# Substitutions in a nanobody designed against a FlgN family protein

Target, a FlgN family protein or one domain of it: MNNLLTTLDKMQEVLSSLREVMNEEQQQLASGLINGNLLQRITEDKSALLSTLNYLDEMRRTTEQSVGTQAPYRGNSDMARRWTAIQKHTCQLRDANTHNGLLLQQQMRFTNDALSVLKPHQTQAFYGPDGLGKGQSTLSRKG

Starting binder, a 113-residue nanobody: QVQLQESGGGLVQAGGSLRLSCAASGNISSLRIMGWYRQAPGKEREFVAAIFSDGLTLYADSVKGRFTISRDNAKNTVYLQMNSLKPEDTAVYYCASISDGYWGQGTQVTVSS

Here is the predicted structure of the unmutated complex.
Amino acid sequence: MNNLLTTLDKMQEVLSSLREVMNEEQQQLASGLINGNLLQRITEDKSALLSTLNYLDEMRRTTEQSVGTQAPYRGNSDMARRWTAIQKHTCQLRDANTHNGLLLQQQMRFTNDALSVLKPHQTQAFYGPDGLGKGQSTLSRKG
Amino acid sequence: QVQLQESGGGLVQAGGSLRLSCAASGNISSLRIMGWYRQAPGKEREFVAAIFSDGLTLYADSVKGRFTISRDNAKNTVYLQMNSLKPEDTAVYYCASISDGYWGQGTQVTVSS
């Protein structure tokens, strides 16, 4: 039982760190000033936090089997409260990720509009996203 | 802030062992979650192991039972003991402060068959 509470607390710690990274991403995208190197670092940080969260969730499920309980932990208010917070934060992060994706699309559209004004003198354009190292990671097959 | 320096990589035959070290310097008070990641040529970076400040550990399924992550908080150093190495473990191994987004430069591990 203490191991399960500890696992839930570690999941909340990882979610808090992920929220901070997502807030930083939103601020960069909303500023209208694209910093490709910073967005690439943010992408790597999000990936690391998400993989850590996934392995914590696997540990949670294994611990549930060991102690004979399961989410949403009805009958144990300490665990149920933690689980509810985890679910709420996870939903908020999904919404933030969707919002940041829309902001990125909007920024890419503004950049393309500016390039269209200049097109008569450009010899070619790679039509992939700008900052392709970061954009390629964002638009690549795994992401 | 925080600087991470990996060491201990090298060439080893299949079945062999290596121990990686990750020394942290700078503002250390924020190293709550430390981890190891690896990237093989032509592949995306993948999770290997993580350790929390209280000693809780996590492992990728591909390394469970073969790798052991540990930390010495007095030395601000994280270790990855790698046993029973396979050619599939060949990669650049990166140390990271997962909670704060700091990364080392990586150390090469090459496992020959």

The site lay on the target's helices. One stretch included Lys10, Glu13, Val14 and Ser17, and another ran from Arg41 to Met59, with a largely nonpolar surface around Ala48, Leu49, Tyr55 and Leu56. The nanobody met it with its three variable loops (CDR1, CDR2 and CDR3) and with framework residues such as Tyr37, Phe47 and Trp103.

All structures and binding effects described here were computed, not measured. Numbering is sequential along each chain, without an antibody scheme, and residues belong to the binder unless marked as the target's. Each round began from the best design so far and was compared with it.

## Round 1: isoleucine 98 to proline, serine 99 to threonine

In CDR3, Ile98 lay against target Ala48 and Leu49, while Ser99 only grazed target Ser17. Model output indicated improved binding, and both substitutions were kept.

Pro98 held the same contacts, and Thr99 settled against target Ser17. Trp103 gained contact with target Glu44, although Tyr37 lost its hydrogen bonds to target Thr52 and the backbone of target Ala48. Proline may have stiffened the loop while threonine's extra methyl filled space, but neither was tested alone.

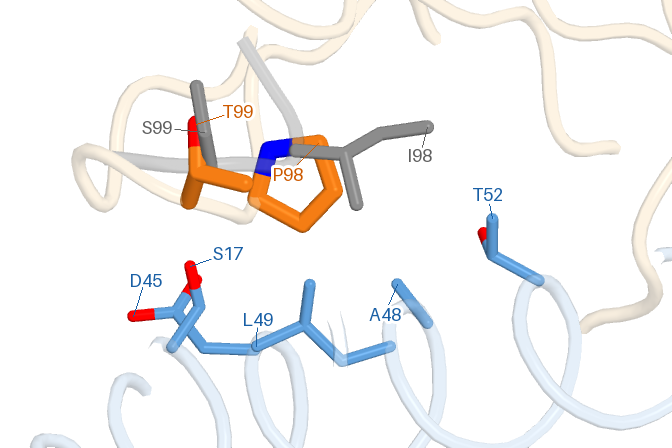
Isoleucine 98 to proline and serine 99 to threonine near target Ser17, Ala48 and Leu49, with old side chains gray, new ones orange and target residues blue. Each close-up shows one of several predicted models, with close polar atoms joined by dashes; the description keeps to bonds found in a majority of the models.

## Round 2: leucine 58 to valine, aspartate 100 to asparagine

Leu58 in CDR2 rested on target Tyr55, Leu56 and Met59, and Asp100 in CDR3 had no stable partner. Predicted affinity went up, and both substitutions were carried forward.

Val58 kept all three contacts, and Asn100 brushed target Arg41. Ile33, Phe47 and Pro98 gained packing against target Val14, Thr52 and Asp45, respectively, while Arg32 lost its salt bridge to target Glu13. The smaller valine may have let the surfaces settle closer, and removing a negative charge may have suited the acidic target Glu44 and Asp45.

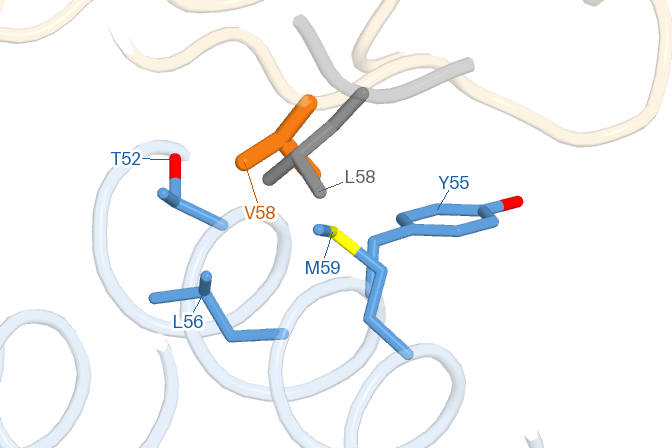
Leucine 58 to valine beside target Tyr55, Leu56 and Met59.

## Round 3: aspartate 54 to serine, threonine 99 to tyrosine

Asp54 in CDR2 formed a salt bridge with target Lys10, and Thr99 by now both touched and hydrogen-bonded to target Ser17. The computed result was a large loss of binding, so the pair was dropped.

The variant could not be placed reliably on the target. Serine lacks the charge for a salt bridge, and tyrosine may have been too bulky for threonine's place.

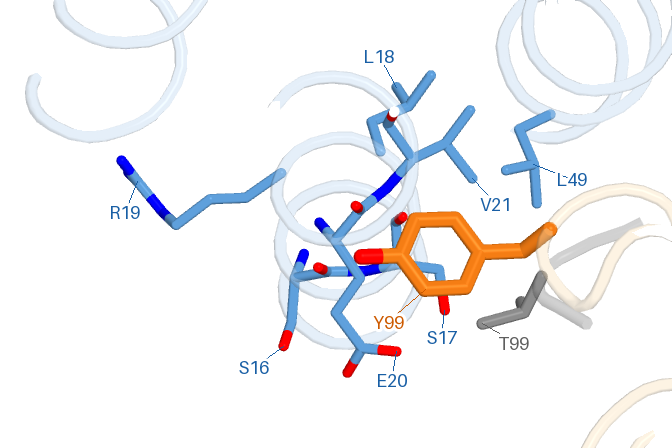
Threonine 99 to tyrosine near target Ser17, Glu20 and Val21, with the variant overlaid on the earlier pose.

## Round 4: alanine 50 to glycine, threonine 99 to valine

Ala50 in CDR2 lightly touched target Thr52, and Thr99 had its hydrogen bond to target Ser17. The predicted consequence was greatly weakened binding, and neither substitution was kept.

No dependable pose emerged. Valine has threonine's shape without its hydroxyl, which suggested that the hydrogen bond mattered, though glycine could also have loosened the start of CDR2.

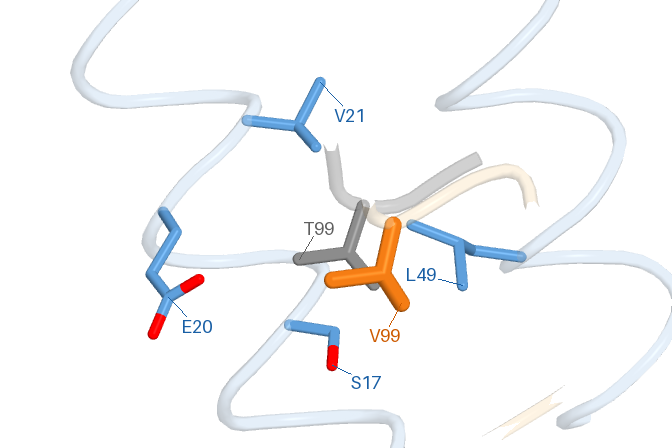
Threonine 99 to valine near target Ser17, Glu20, Val21 and Leu49.

## Round 5: aspartate 54 to tyrosine, glycine 101 to phenylalanine

Asp54 paired with target Lys10, and Gly101 in CDR3 skimmed target Arg41 and Asp45. The model indicated severely impaired binding, and the variant was discarded.

Its position on the target was uncertain. Tyrosine removed the charge at 54, and a ring at 101 may have crowded a spot that had held no side chain.

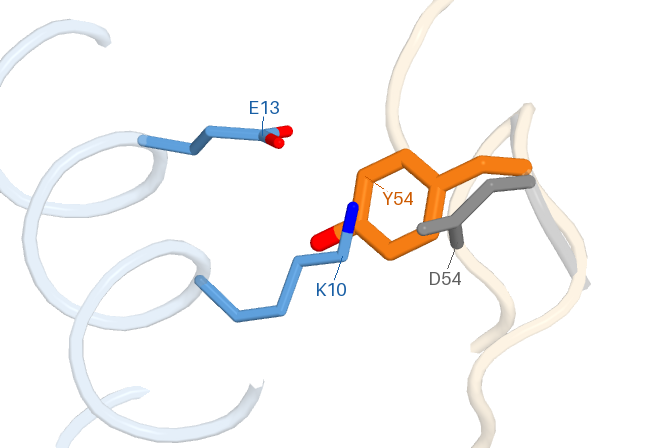
Aspartate 54 to tyrosine near target Lys10 and Glu13, with the variant overlaid on the earlier pose.

## Round 6: leucine 31 to phenylalanine, leucine 56 to phenylalanine

Leu31 in CDR1 made no lasting contact, while Leu56 in CDR2 lay against target Thr6 and Lys10. Predicted affinity rose, and this became the best design so far.

Phe56 kept both contacts and also reached target Leu56 and Met59, while Phe52 gave up its contact with target Leu56. The broader ring probably covered more nonpolar surface between the two helical stretches. Phe31 still had no steady partner, making position 56 the likelier contributor, although the two were not separated.

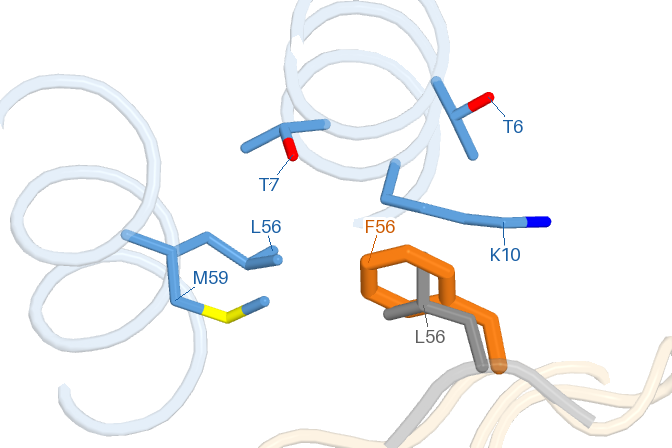
Leucine 56 to phenylalanine among target Thr6, Lys10, Leu56 and Met59.

## Round 7: aspartate 54 to histidine, threonine 57 to valine

Asp54 supplied the salt bridge to target Lys10, and Thr57 in CDR2 scarcely reached target Met59. The prediction was a large loss of binding, so the round 6 design stayed.

No convincing complex was obtained. Histidine cannot offer lysine a negative charge, a plausible cause given how little Thr57 touched.

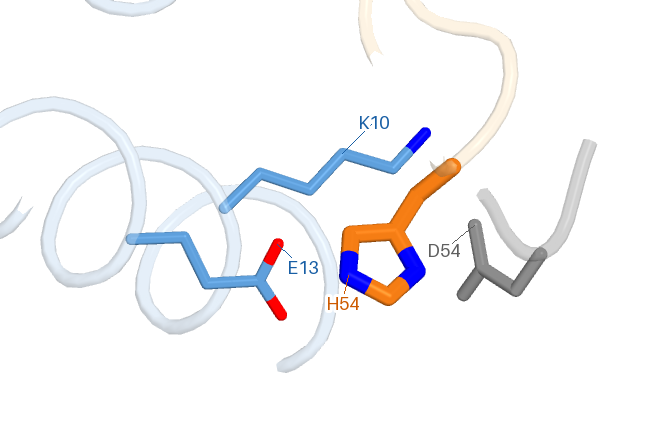
Aspartate 54 to histidine near target Lys10 and Glu13.

## Round 8: aspartate 54 to glutamine, threonine 57 to tryptophan

The same two residues were involved, Asp54 at target Lys10 and Thr57 at the edge of target Met59. Modelled binding was greatly weakened, and the pair was set aside.

The pose was again unresolved. Glutamine can hydrogen-bond but is neutral, so polarity alone may not have sufficed at 54. The bulky tryptophan could also have disturbed the loop.

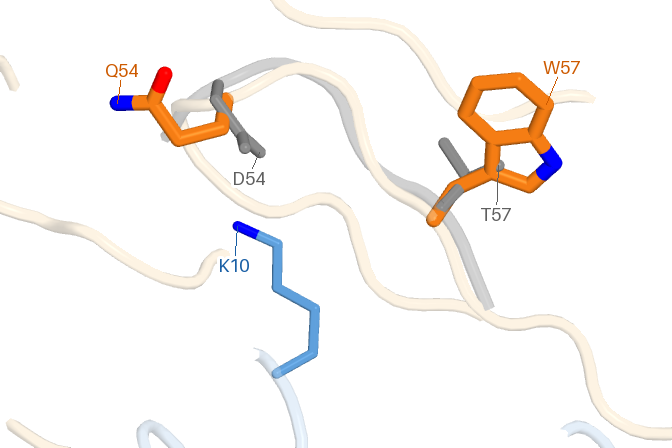
Aspartate 54 to glutamine and threonine 57 to tryptophan with target Lys10, the variant overlaid on the earlier pose.

## Round 9: arginine 32 to glutamine, aspartate 54 to leucine

Arg32 in CDR1 now hydrogen-bonded to target Ser17 and formed a salt bridge with target Glu20, while Asp54 paired with target Lys10. Model output showed badly impaired binding, and neither substitution was retained.

The variant had no reliable placement. Both new side chains were neutral, so two charge pairs that probably helped orient the binder were removed together.

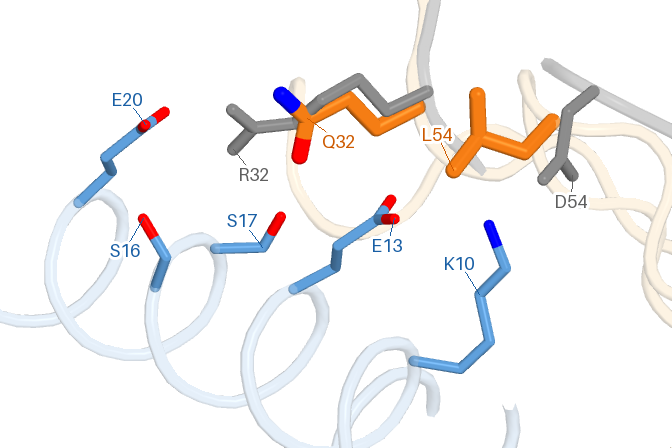
Arginine 32 to glutamine and aspartate 54 to leucine near target Lys10, Ser17 and Glu20, with the variant overlaid on the earlier pose.

## Round 10: proline 98 to tyrosine, glycine 101 to aspartate

Pro98 sat against target Asp45, Ala48 and Leu49, and Gly101 grazed target Arg41 and Asp45. Predicted affinity fell steeply, and the pair was dropped.

Tyr98 kept target Ala48 and Leu49 and added a hydrogen bond to target Thr52, but Thr99 lost its hold on target Ser17. Asp101 lay just within reach of target Asp45, a poor neighbor for another acid. A rearranged CDR3 may have cost more than the new bond supplied.

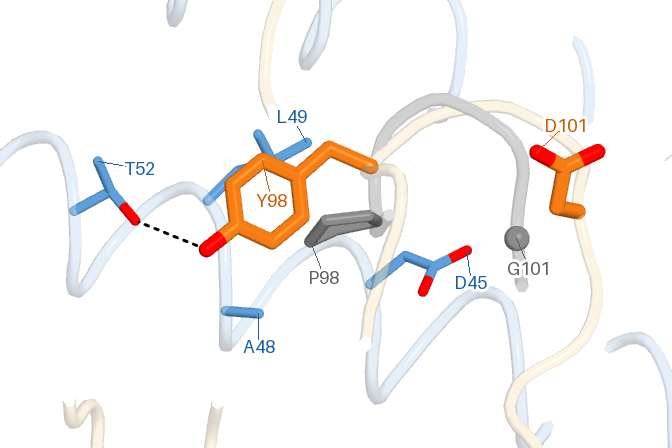
Proline 98 to tyrosine and glycine 101 to aspartate beside target Asp45, Ala48, Leu49 and Thr52.

## Round 11: phenylalanine 52 to tryptophan, proline 98 to leucine

Phe52 in CDR2 nestled among target Lys10, Glu13, Val14 and Thr52, and Pro98 covered target Asp45, Ala48 and Leu49. The computed result was a loss of binding, and the best design so far was unchanged.

Trp52 touched target Lys10, Val14 and Leu56 and hydrogen-bonded to target Glu13. Leu98 touched target Ala48 and Thr52, and Tyr37 regained its bond to the latter. However, Arg32 lost its salt bridge to target Glu20, and Ile33 and Phe47 lost packing against target Val14 and Ser51. The larger side chains may have pushed their neighbors out of place.

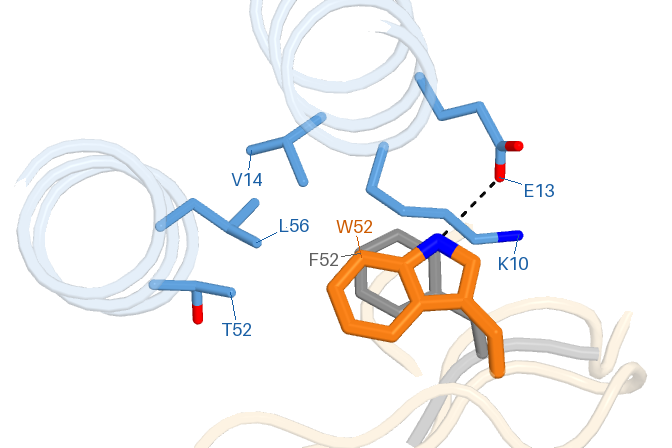
Phenylalanine 52 to tryptophan among target Lys10, Glu13, Val14, Thr52 and Leu56.

## Round 12: aspartate 54 to tryptophan, proline 98 to tyrosine

Asp54 was paired with target Lys10, and Pro98 lay on target Asp45, Ala48 and Leu49. Binding was predicted to weaken drastically, and the variant was discarded.

No pose could be trusted. Tyr98 had still allowed one in round 10, which pointed toward the missing charge or added bulk at 54, without proving it.

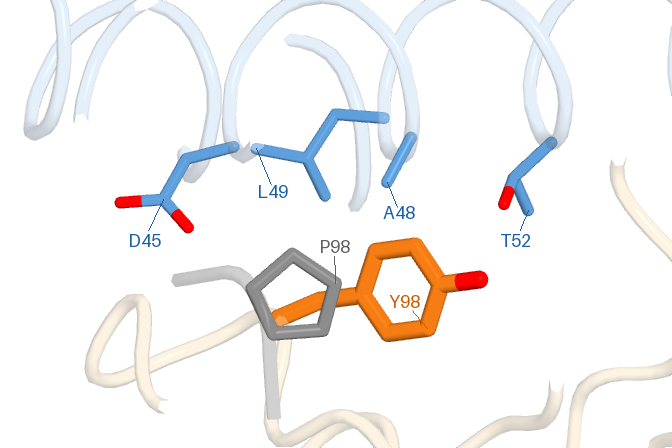
Proline 98 to tyrosine near target Asp45, Ala48, Leu49 and Thr52, with the variant overlaid on the earlier pose.

## Round 13: phenylalanine 52 to isoleucine, phenylalanine 56 to tyrosine

Both rings touched target Lys10. Phe52 also met target Glu13, Val14 and Thr52, and Phe56 met target Thr6, Leu56 and Met59. The model indicated severely impaired binding, and both substitutions were dropped.

The binder moved to a different pose, where neither new residue made steady contact. Isoleucine may have filled the ring's space poorly, and tyrosine's hydroxyl may have been unwelcome on a nonpolar patch.

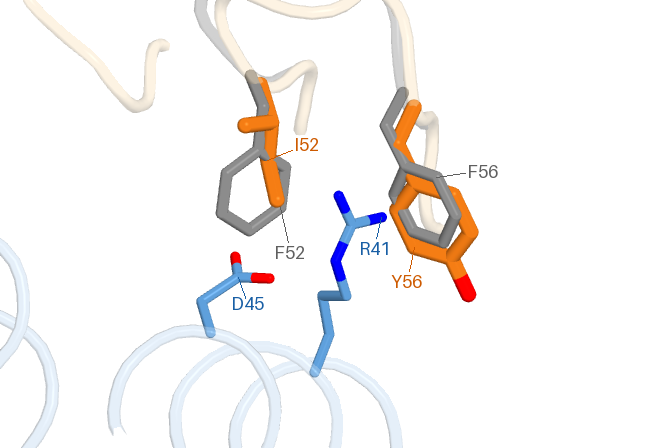
Phenylalanine 52 to isoleucine and phenylalanine 56 to tyrosine with target Arg41 and Asp45, the old binder overlaid on the new pose.

## Round 14: phenylalanine 52 to glutamine, tyrosine 59 to lysine

Phe52 lay between target Val14 and Thr52, alongside target Lys10 and Glu13, while Tyr59 in CDR2 only brushed target Tyr55. Predicted affinity dropped sharply, and neither substitution was kept.

The modelling found no clear pose. A flexible, polar glutamine was probably a poor replacement for a packed ring, though Lys59 may have contributed.

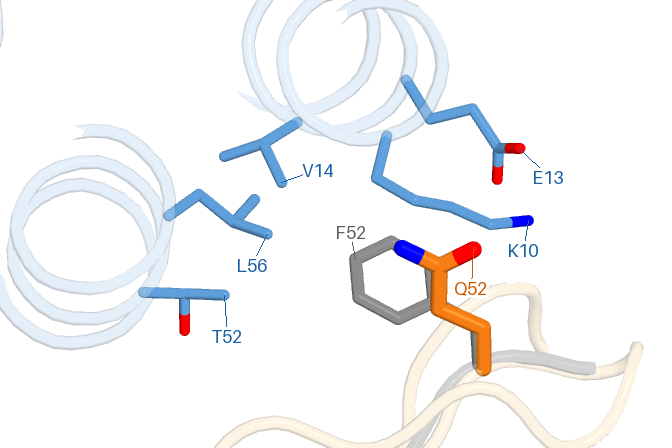
Phenylalanine 52 to glutamine near target Lys10, Glu13, Val14 and Thr52, with the variant overlaid on the earlier pose.

## Round 15: phenylalanine 52 to leucine, aspartate 54 to threonine

Both residues engaged target Lys10, Asp54 by charge and Phe52 by packing that extended to target Glu13, Val14 and Thr52. The prediction was a large loss of binding, and the pair was set aside.

The binder's placement was uncertain. Leucine preserved nonpolar character but not the flat ring, and threonine removed the charge, so either could have been responsible.

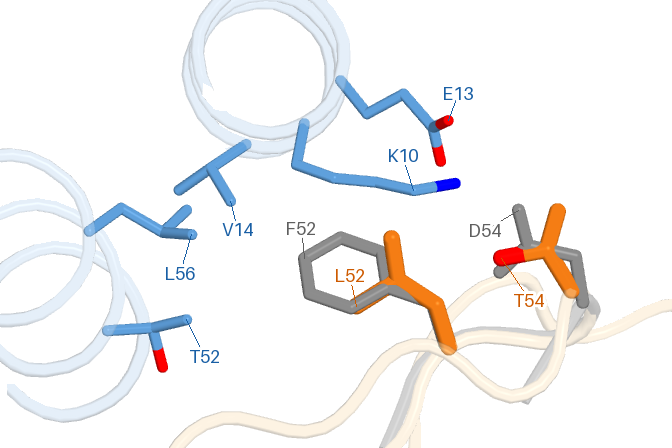
Phenylalanine 52 to leucine and aspartate 54 to threonine near target Lys10, Glu13 and Val14, with the variant overlaid on the earlier pose.

## Round 16: arginine 32 to lysine, phenylalanine 52 to aspartate

Arg32 bonded to target Ser17 and Glu20, and Phe52 contacted target Lys10, Glu13, Val14 and Thr52. Computed binding was much weakened, and the variant was discarded.

Lys32 found no stable partner despite keeping the charge, and Thr99 lost its hydrogen bond to target Ser17. Asp52 formed a salt bridge with target Lys10 but sat near the like-charged target Glu13 and no longer reached target Val14 or Thr52. The new charge pair apparently could not offset those costs.

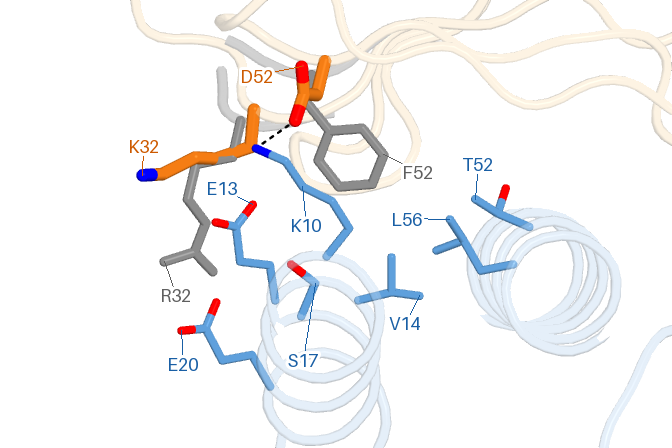
Arginine 32 to lysine and phenylalanine 52 to aspartate near target Lys10, Glu13, Ser17 and Glu20.

## Round 17: phenylalanine 52 to lysine, glycine 101 to arginine

Phe52 rested on target Lys10, Glu13, Val14 and Thr52, and Gly101 skimmed target Arg41 and Asp45. Model output showed greatly impaired binding, and neither substitution was retained.

No credible pose was found. As with the other side chains tried at these positions, lost ring packing at 52 or crowding at 101 could explain it. Target Lys10 and Arg41 may also have repelled the new positive charges.

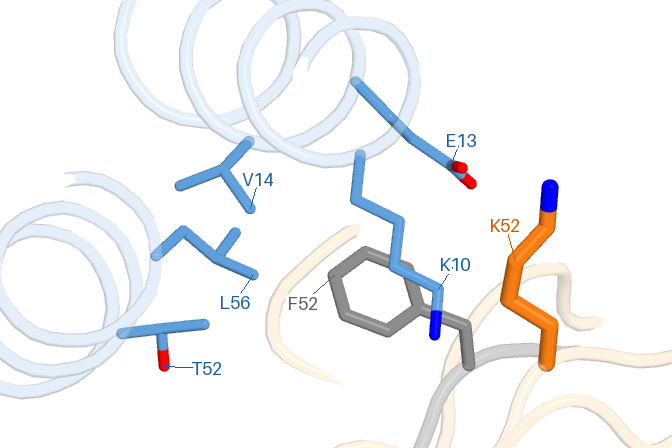
Phenylalanine 52 to lysine near target Lys10, Glu13, Val14 and Thr52.

## Round 18: aspartate 54 to glutamate, threonine 99 to methionine

Asp54 held target Lys10 by a salt bridge, and Thr99 hydrogen-bonded to target Ser17. Predicted affinity went down, and the pair was dropped.

Glu54 kept the salt bridge, but its longer side chain came near the like-charged target Glu13. Met99 touched target Ser17 without the hydrogen bond. Either could explain the loss. This was the only replacement of Asp54 that kept a negative charge and the only one that left a defined pose, suggesting that the charge mattered.

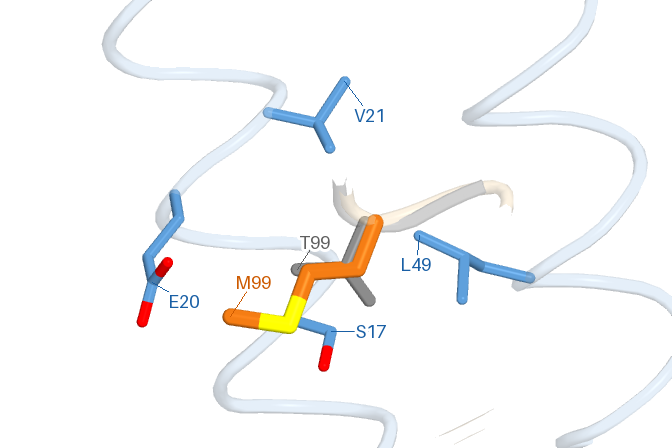
Threonine 99 to methionine near target Ser17, Glu20, Val21 and Leu49.

## The best design

The round 6 design was the best overall, with a confidently modelled interface and far better predicted binding than the start. It carried Phe31, Phe56, Val58, Pro98, Thr99 and Asn100.

Final sequence: QVQLQESGGGLVQAGGSLRLSCAASGNISSFRIMGWYRQAPGKEREFVAAIFSDGFTVYADSVKGRFTISRDNAKNTVYLQMNSLKPEDTAVYYCASPTNGYWGQGTQVTVSS

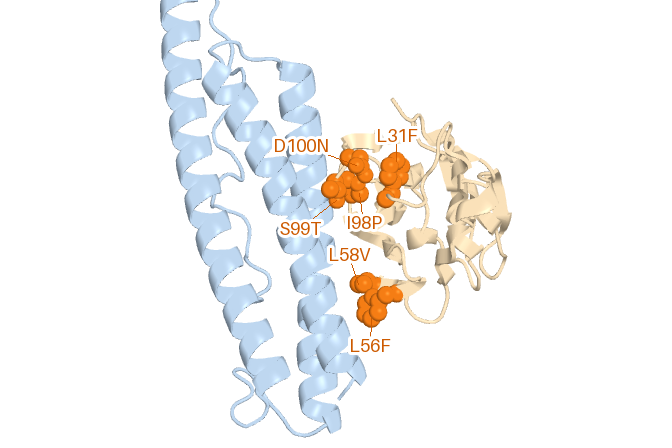
The whole final complex, with the target pale blue, the binder pale orange and side chains that differ from the start as orange spheres.

## What this target wants from a binder

Because substitutions came in pairs, preferences at single positions are inferences. In CDR2, the predictions favor phenylalanine at 52 against target Val14 and Thr52, a short acid at 54 for target Lys10, and nonpolar side chains at 56 and 58, best as phenylalanine and valine, over target Leu56 and Met59.

In the other loops, they favor arginine at 32 for target Ser17 and Glu20, a compact proline at 98 on target Ala48 and Leu49, and threonine's hydroxyl at 99 for target Ser17. Unchanged residues completed the modelled interface: Ile33 on target Val14, Tyr37 on target Ala48, Phe47 and Ala60 on target Tyr55, Arg45 paired with target Glu44, and Trp103 bonded to target Asp45.

The predictions argue against removing the charge at 54, replacing the ring at 52, enlarging 98 or 99, adding a side chain at 101, and placing acids close to target Glu13. They favor preserving this combination of packing and charge pairs over gaining one new polar bond at its expense.